A lone phenylalanine sits among lysines and arginines at this mostly helical site on a target known as coil containing protein. The binder is a nanobody, numbered sequentially along its chain. Every structure and binding change here is computed from modelled interfaces, and none is measured.

Target: MKKYPQEKFNSVNQYMNELEETIEILELEISRLKIWRNENFFHNGTAIGHMNMEYRTRLKKEVARLREELKDRDETRKLFDSTYEK

Starting nanobody: QVQLQESGGGLVQAGGSLRLSCAVSGSTSGIDNMDWYRQAPGKQRELVASLASSGTTGYADSVKGRFTITRDNAKNTVYLQMNSLKPEDTAVYYCHADYDVRARYIEDFDYWGQGTQVTVSS

Modelled complex:
Amino acid sequence: MKKYPQEKFNSVNQYMNELEETIEILELEISRLKIWRNENFFHNGTAIGHMNMEYRTRLKKEVARLREELKDRDETRKLFDSTYEK
Amino acid sequence: QVQLQESGGGLVQAGGSLRLSCAVSGSTSGIDNMDWYRQAPGKQRELVASLASSGTTGYADSVKGRFTITRDNAKNTVYLQMNSLKPEDTAVYYCHADYDVRARYIEDFDYWGQGTQVTVSS
Repeated sequence: MKKYPQEKFNSVNQYMNELEETIEILELEISRLKIWRNENFFHNGTAIGHMNMEYRTRLKKEVARLREELKDRDETRKLFDSTYEK
Repeated sequence: QVQLQESGGGLVQAGGSLRLSCAVSGSTSGIDNMDWYRQAPGKQRELVASLASSGTTGYADSVKGRFTITRDNAKNTVYLQMNSLKPEDTAVYYCHADYDVRARYIEDFDYWGQGTQVTVSS
């Protein structure tokens, strides 16, 4: 069992907060690109349209990745909590 | 689990018509857009038609006026009516469901059907 000092526990919490903030920013950008797509469909068959939709797809995959990492870090925090009583 | 099942492809003479169907099994809640894409040999997959949850439709310039995307909510099915077909329309056609990122948890924001071949002979 890995034991965490207080300094490492605080770093995990800070990193998780940063992940959550990043996820929110990406979710807003994904929403903005959806709105753009629906308002500017005539561009969707163009090089710019393809680039924007590919970018949106990459952002969705990044959100999924970050959500998985957040889940992994939360498990680390729970292990820390079970190891140190307070 | 969401699955998309396409049907209606085949061989048709230039000037003819086909109707493609895409049946959605599983939850349709949270779908932002239902789309039809196509991919001709050696080419990049391209967006052909799109139907937003609002009912707004959009079409590639190459098919505008000839293709129509519609939805039957009772059957959870989206259609692509293709009229005045040209040899240039020959491709594998794919149905695509684009889910809101908040409606799905993991990589399940984009669902694709298996594709259906449309071949237009001159």

Each step edits the reference, meaning the best design so far. Edited residues belong to the nanobody, and the residues they contact belong to the target.

## Step 1: F109R

F109, in CDR3, packs against the target's K60. With arginine there, computed binding goes down, and the model cannot place the nanobody reliably. A positive charge probably suits this lysine neighbour less than a ring that can lie along its hydrocarbon stem.

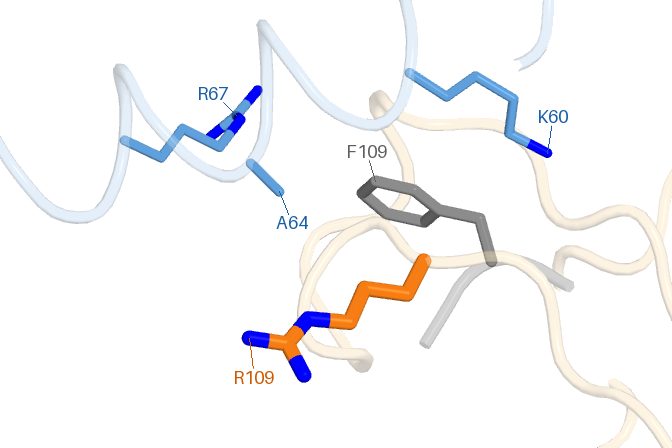
F109R near target K60, A64 and R67, with the old side chain gray, the new one orange and target residues blue. Throughout, dashed lines are the polar contacts of just the one model drawn; the text goes by what most predictions agree on, which may be fewer bonds.

## Step 2: D32W, A52T

D32 in CDR1 forms salt bridges with K34 and R56, while A52 in CDR2 grazes N38. The pair is predicted to destabilize the complex severely, leaving no trustworthy pose. Trading the acid for a bulky neutral ring is the likelier cause, though neither edit is isolated.

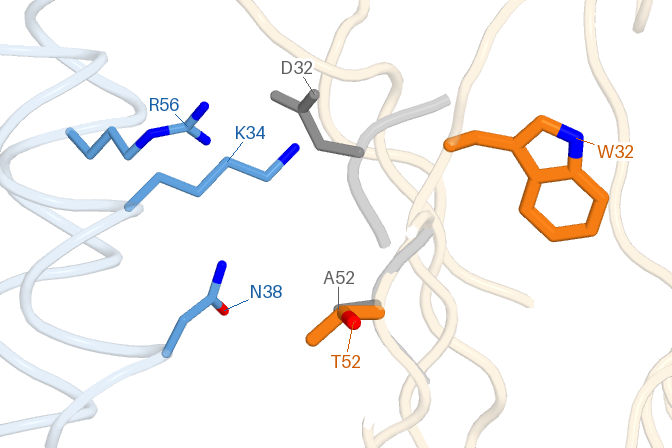
D32W and A52T with target K34, N38 and R56.

## Step 3: D35L, G58T, F109M

D35 in CDR1 pairs with R37, G58 in CDR2 brushes F41, and F109 rests on K60. Computed binding falls sharply, and the docking becomes uncertain. A salt bridge and an aromatic ring disappear together, so either could matter, as could the threonine.

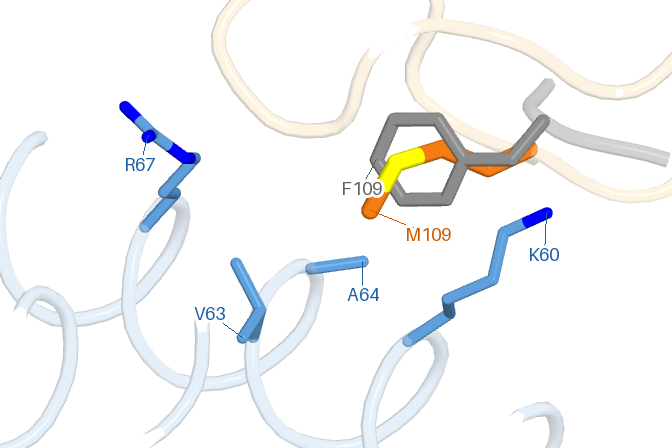
F109M with target K60, V63, A64 and R67.

## Step 4: N33T

N33 in CDR1 packs on R37 and hydrogen-bonds to N38. The threonine variant is predicted to bind more tightly and becomes the reference.

T33 itself hardly reaches R37. Elsewhere, the nanobody's Y37, Q44 and W112 gain contacts with the target's H50, A47 and M53 respectively, while its D98 loses R37 and its V101 loses a backbone hydrogen bond to R67. The shorter side chain may let the framework settle closer.

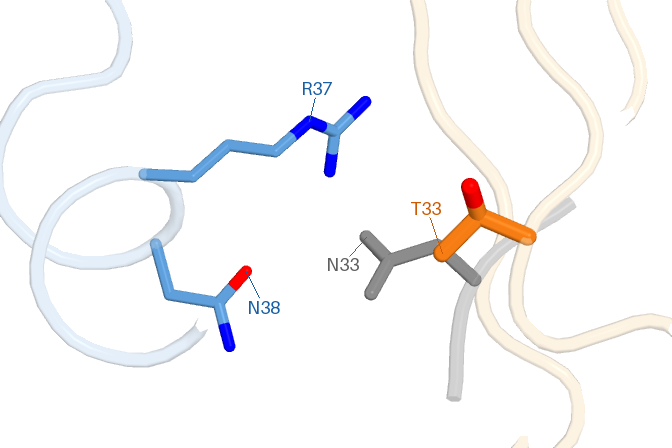
N33T with target R37 and N38.

## Step 5: Y59M, F109Y

Y59 in CDR2 skims F41, and F109 now packs on K60 and K61. Together these edits are predicted to destabilize the complex.

M59 stays marginal, while Y109 packs on A64 and makes a backbone hydrogen bond to K60. The framework loses its new contacts with the target's H50 and A47, which may outweigh the gains.

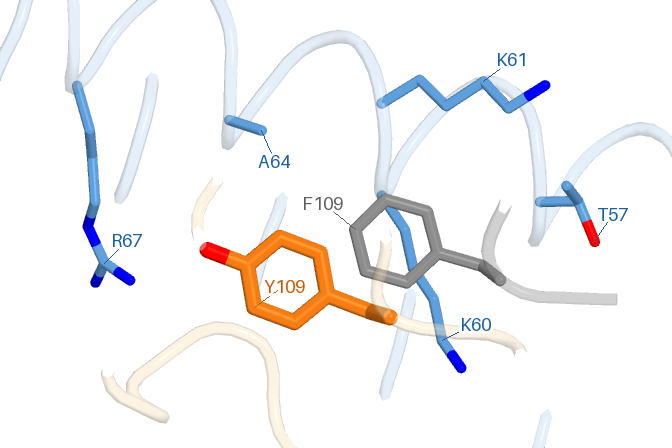
F109Y with target T57, K60, K61, A64 and R67.

## Step 6: Y59M

Here the lightly touching Y59 is replaced alone. Computed binding is essentially unchanged, and the reference stays. Methionine also just skims F41, and the nanobody's Y37 comes off H50 at no evident cost. That points to F109Y as the source of the drop in step 5.

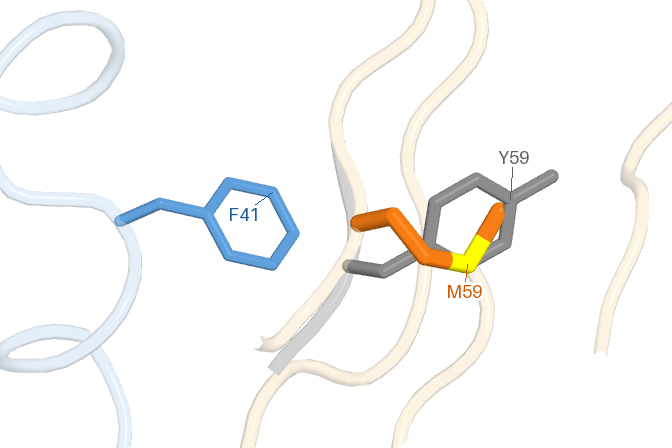
Y59M beside target F41.

## Step 7: A103E, F109Y

A103 in CDR3 has no lasting contact, and F109 lies against K60 and K61. This variant is predicted to bind more weakly.

E103 only brushes R67, and Y109 packs on K60 and A64. As in step 5, the framework lets go of H50 and A47, and the nanobody's Y99 loses its backbone hydrogen bond to K60. Tyrosine seems to fit this pose poorly.

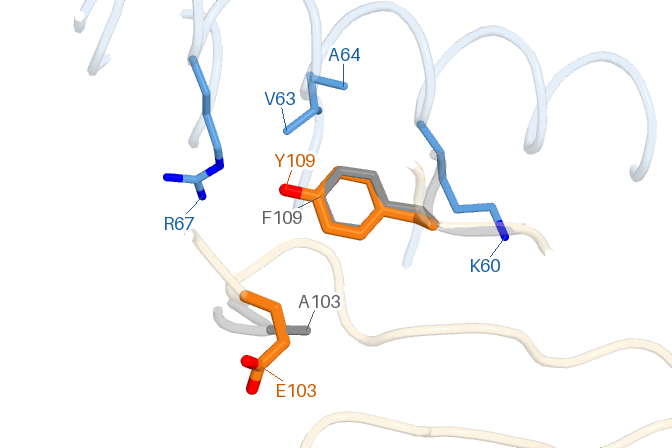
F109Y and A103E with target K60, V63, A64 and R67, the old binder overlaid on the new pose.

## Step 8: G58L, Y59M, F109Y

G58 and Y59 sit at the edge of F41, with F109 still on K60 and K61. Computed binding goes up, and all three edits are carried forward.

The pose shifts. L58 packs on R37, N38 and F41, while Y109 covers K60, V63 and A64 and hydrogen-bonds to R67. The nanobody's D98 gains a salt bridge to K34, and its D35 loses the one to R37.

Only G58L separates this variant from step 5, so leucine makes the difference in this background. It likely supplies a hydrophobic partner for F41 and favors a pose that accommodates the tyrosine.

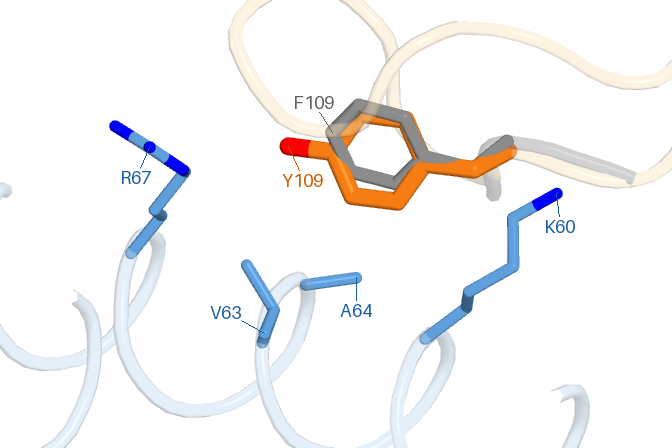
F109Y with target K60, V63, A64 and R67, the old binder overlaid on the new pose.

## Step 9: D32F, R102Q, Y109G

D32 pairs with K34, R102 in CDR3 grazes E27 and R67, and Y109 spans K60 to R67. The predicted result is much weaker binding, with no dependable pose. Removing both a salt bridge and a well-packed ring probably explains it, though their shares are unknown.

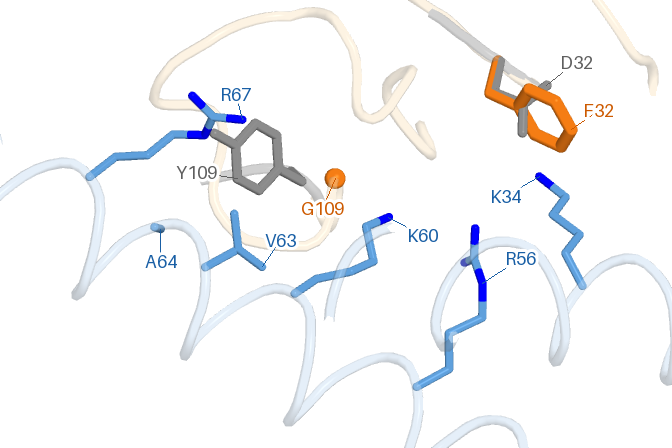
D32F and Y109G with target K34, R56, K60, V63, A64 and R67, the variant overlaid on the earlier pose.

## Step 10: A103E, Y105D

Neither A103 nor Y105, both in CDR3, touches the target consistently. The two acids are predicted to stabilize the complex, and both join the reference.

E103 merely brushes R67 and D105 finds no steady partner, so direct contacts don't explain the gain. Longer-range attraction to this basic surface is plausible.

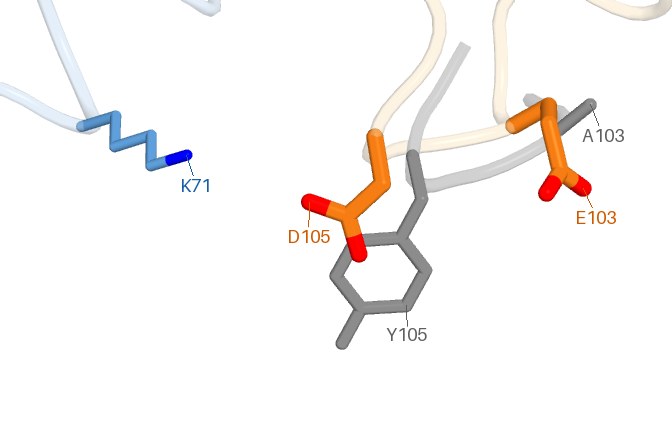
A103E and Y105D with target K71.

## Step 11: R104W, E107V, Y109F

In CDR3, R104 sits near the like-charged R67, E107 skims A64, and Y109 hydrogen-bonds to R67. Computed binding drops steeply.

W104 packs on R67 and V107 remains peripheral. F109 keeps K60 and A64 but loses V63 and the bond to R67. The missing hydroxyl or the lost acid may be responsible, but the tryptophan cannot be ruled out.

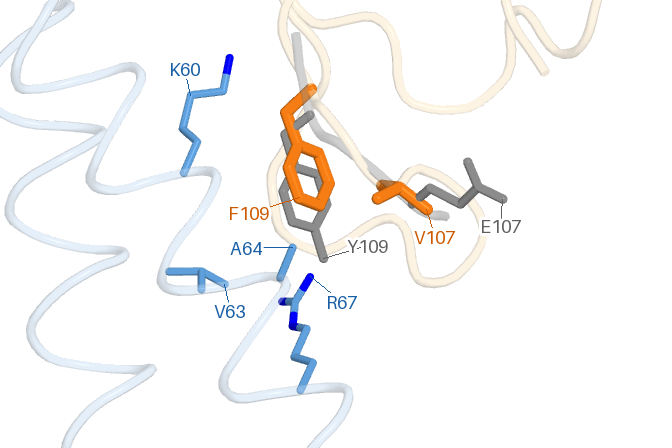
Y109F and E107V with target K60, V63, A64 and R67.

## Step 12: Y109F, D110W

Y109 packs on K60 and bonds to R67, and its CDR3 neighbour D110 forms a salt bridge with K60. This variant is predicted to bind far more weakly, and its placement is unreliable. Losing two polar links while adding bulk beside K60 is a likely reason.

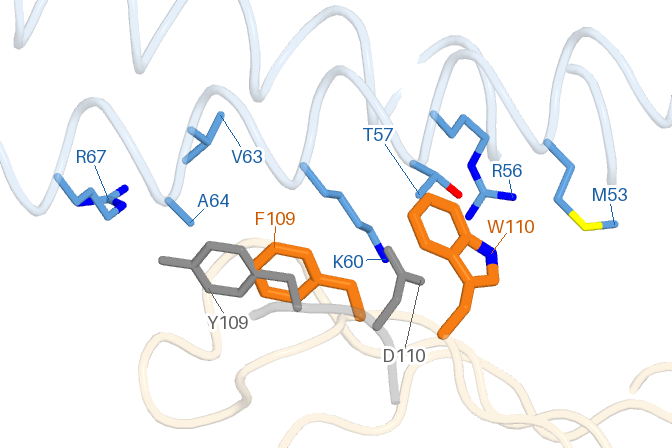
Y109F and D110W with target M53, R56, T57, K60, V63, A64 and R67.

## Step 13: L58E, D110T

L58 lies on F41, and D110 pairs with K60. The edits are predicted to destabilize the complex strongly.

E58 still meets F41, putting a charge against a nonpolar ring, while T110 packs on T57 without a salt bridge. The nanobody's T33 also loses a hydrogen bond to K34. Either edit could be costly.

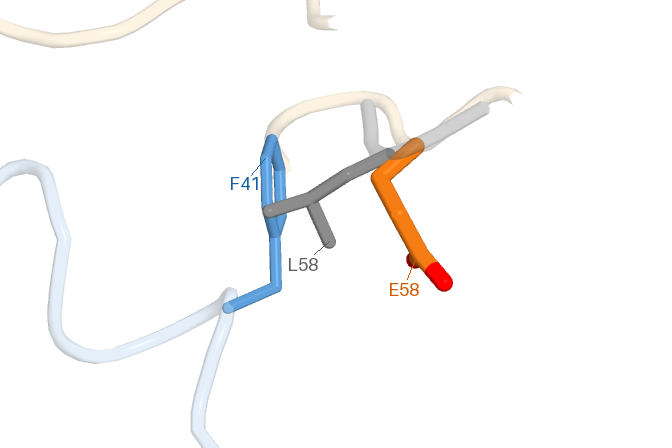
L58E beside target F41, the old binder overlaid on the new pose.

## Step 14: L58K

This time L58, on F41, changes alone. Computed binding goes down by a wide margin.

K58 packs on N38 and F41, but the nanobody's T33 and D98 both lose their links to K34. Lysine probably covers the ring less well and brings unwelcome charge near R37. Together with step 13, this suggests the position prefers a nonpolar side chain.

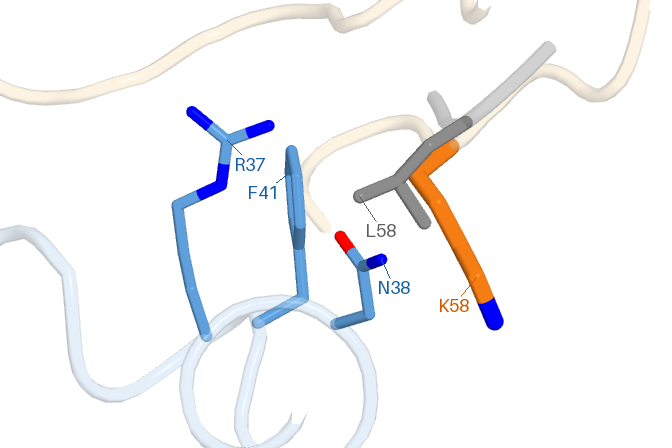
L58K with target R37, N38 and F41.

## Step 15: D32G, T33I, R102Y

D32 and T33 both hold K34, by a salt bridge and a hydrogen bond, while R102 lightly touches E27 and R67. Much weaker binding is predicted, and no clear pose emerges. Neither glycine nor isoleucine offers K34 a polar side chain, a plausible cause, though R102Y may contribute.

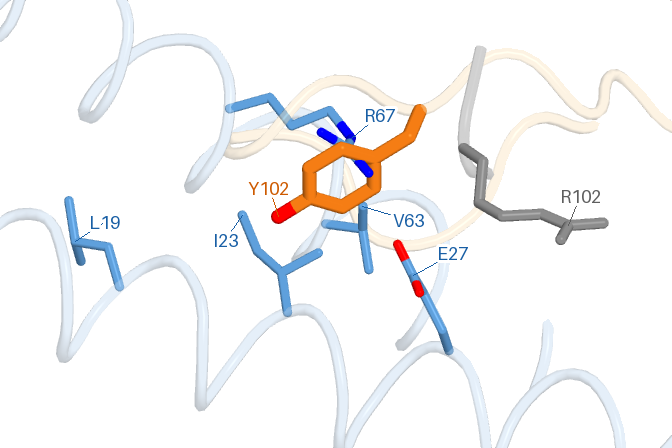
R102Y with target L19, I23, E27, V63 and R67, the variant overlaid on the earlier pose.

## Step 16: Y109P, D110K

Y109 and D110 both engage K60. Computed binding plunges, and the model settles on no convincing complex. Proline removes the ring and constrains the backbone, while lysine likely turns attraction to K60 into repulsion.

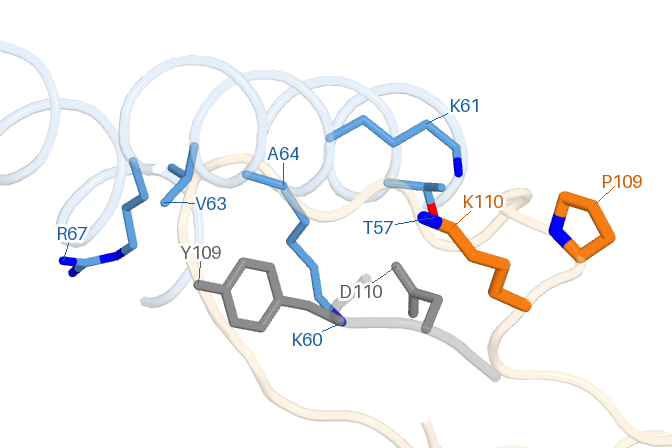
Y109P and D110K with target T57, K60, K61, V63, A64 and R67, the variant overlaid on the earlier pose.

## What the target wants

The best design comes from step 10 and carries N33T, G58L, Y59M, A103E, Y105D and F109Y. It is predicted to bind far more tightly than the start, with a confidently modelled interface.

Final nanobody: QVQLQESGGGLVQAGGSLRLSCAVSGSTSGIDTMDWYRQAPGKQRELVASLASSGTTLMADSVKGRFTITRDNAKNTVYLQMNSLKPEDTAVYYCHADYDVRERDIEDYDYWGQGTQVTVSS

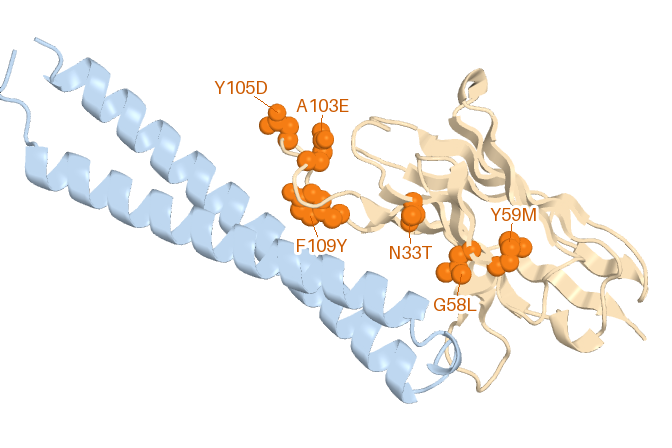
The final complex, with the target pale blue, the binder pale orange and side chains changed from the start as orange spheres.

The predictions favor acids facing the target's basic residues. On the nanobody, D32 pairs with K34, D98 with K34, R56 and K60, D108 with K61, and D110 with K60. Small, polar T33 adds a hydrogen bond to K34, and extra acids at 103 and 105 help as a pair.

They also favor nonpolar cover for the target's F41, supplied by the nanobody's L58, L47 and A60, while its V101 packs on the target's E27, I30 and K60. Position 109 suits an aromatic ring along K60, with tyrosine reaching R67 once L58 is present. Position 59 tolerates either tyrosine or methionine.

Avoid a charge at nanobody position 58, arginine at 109, and removing the acids at 32 or 110. Every variant lacking either acid is predicted to bind far more weakly, although each also carries other edits.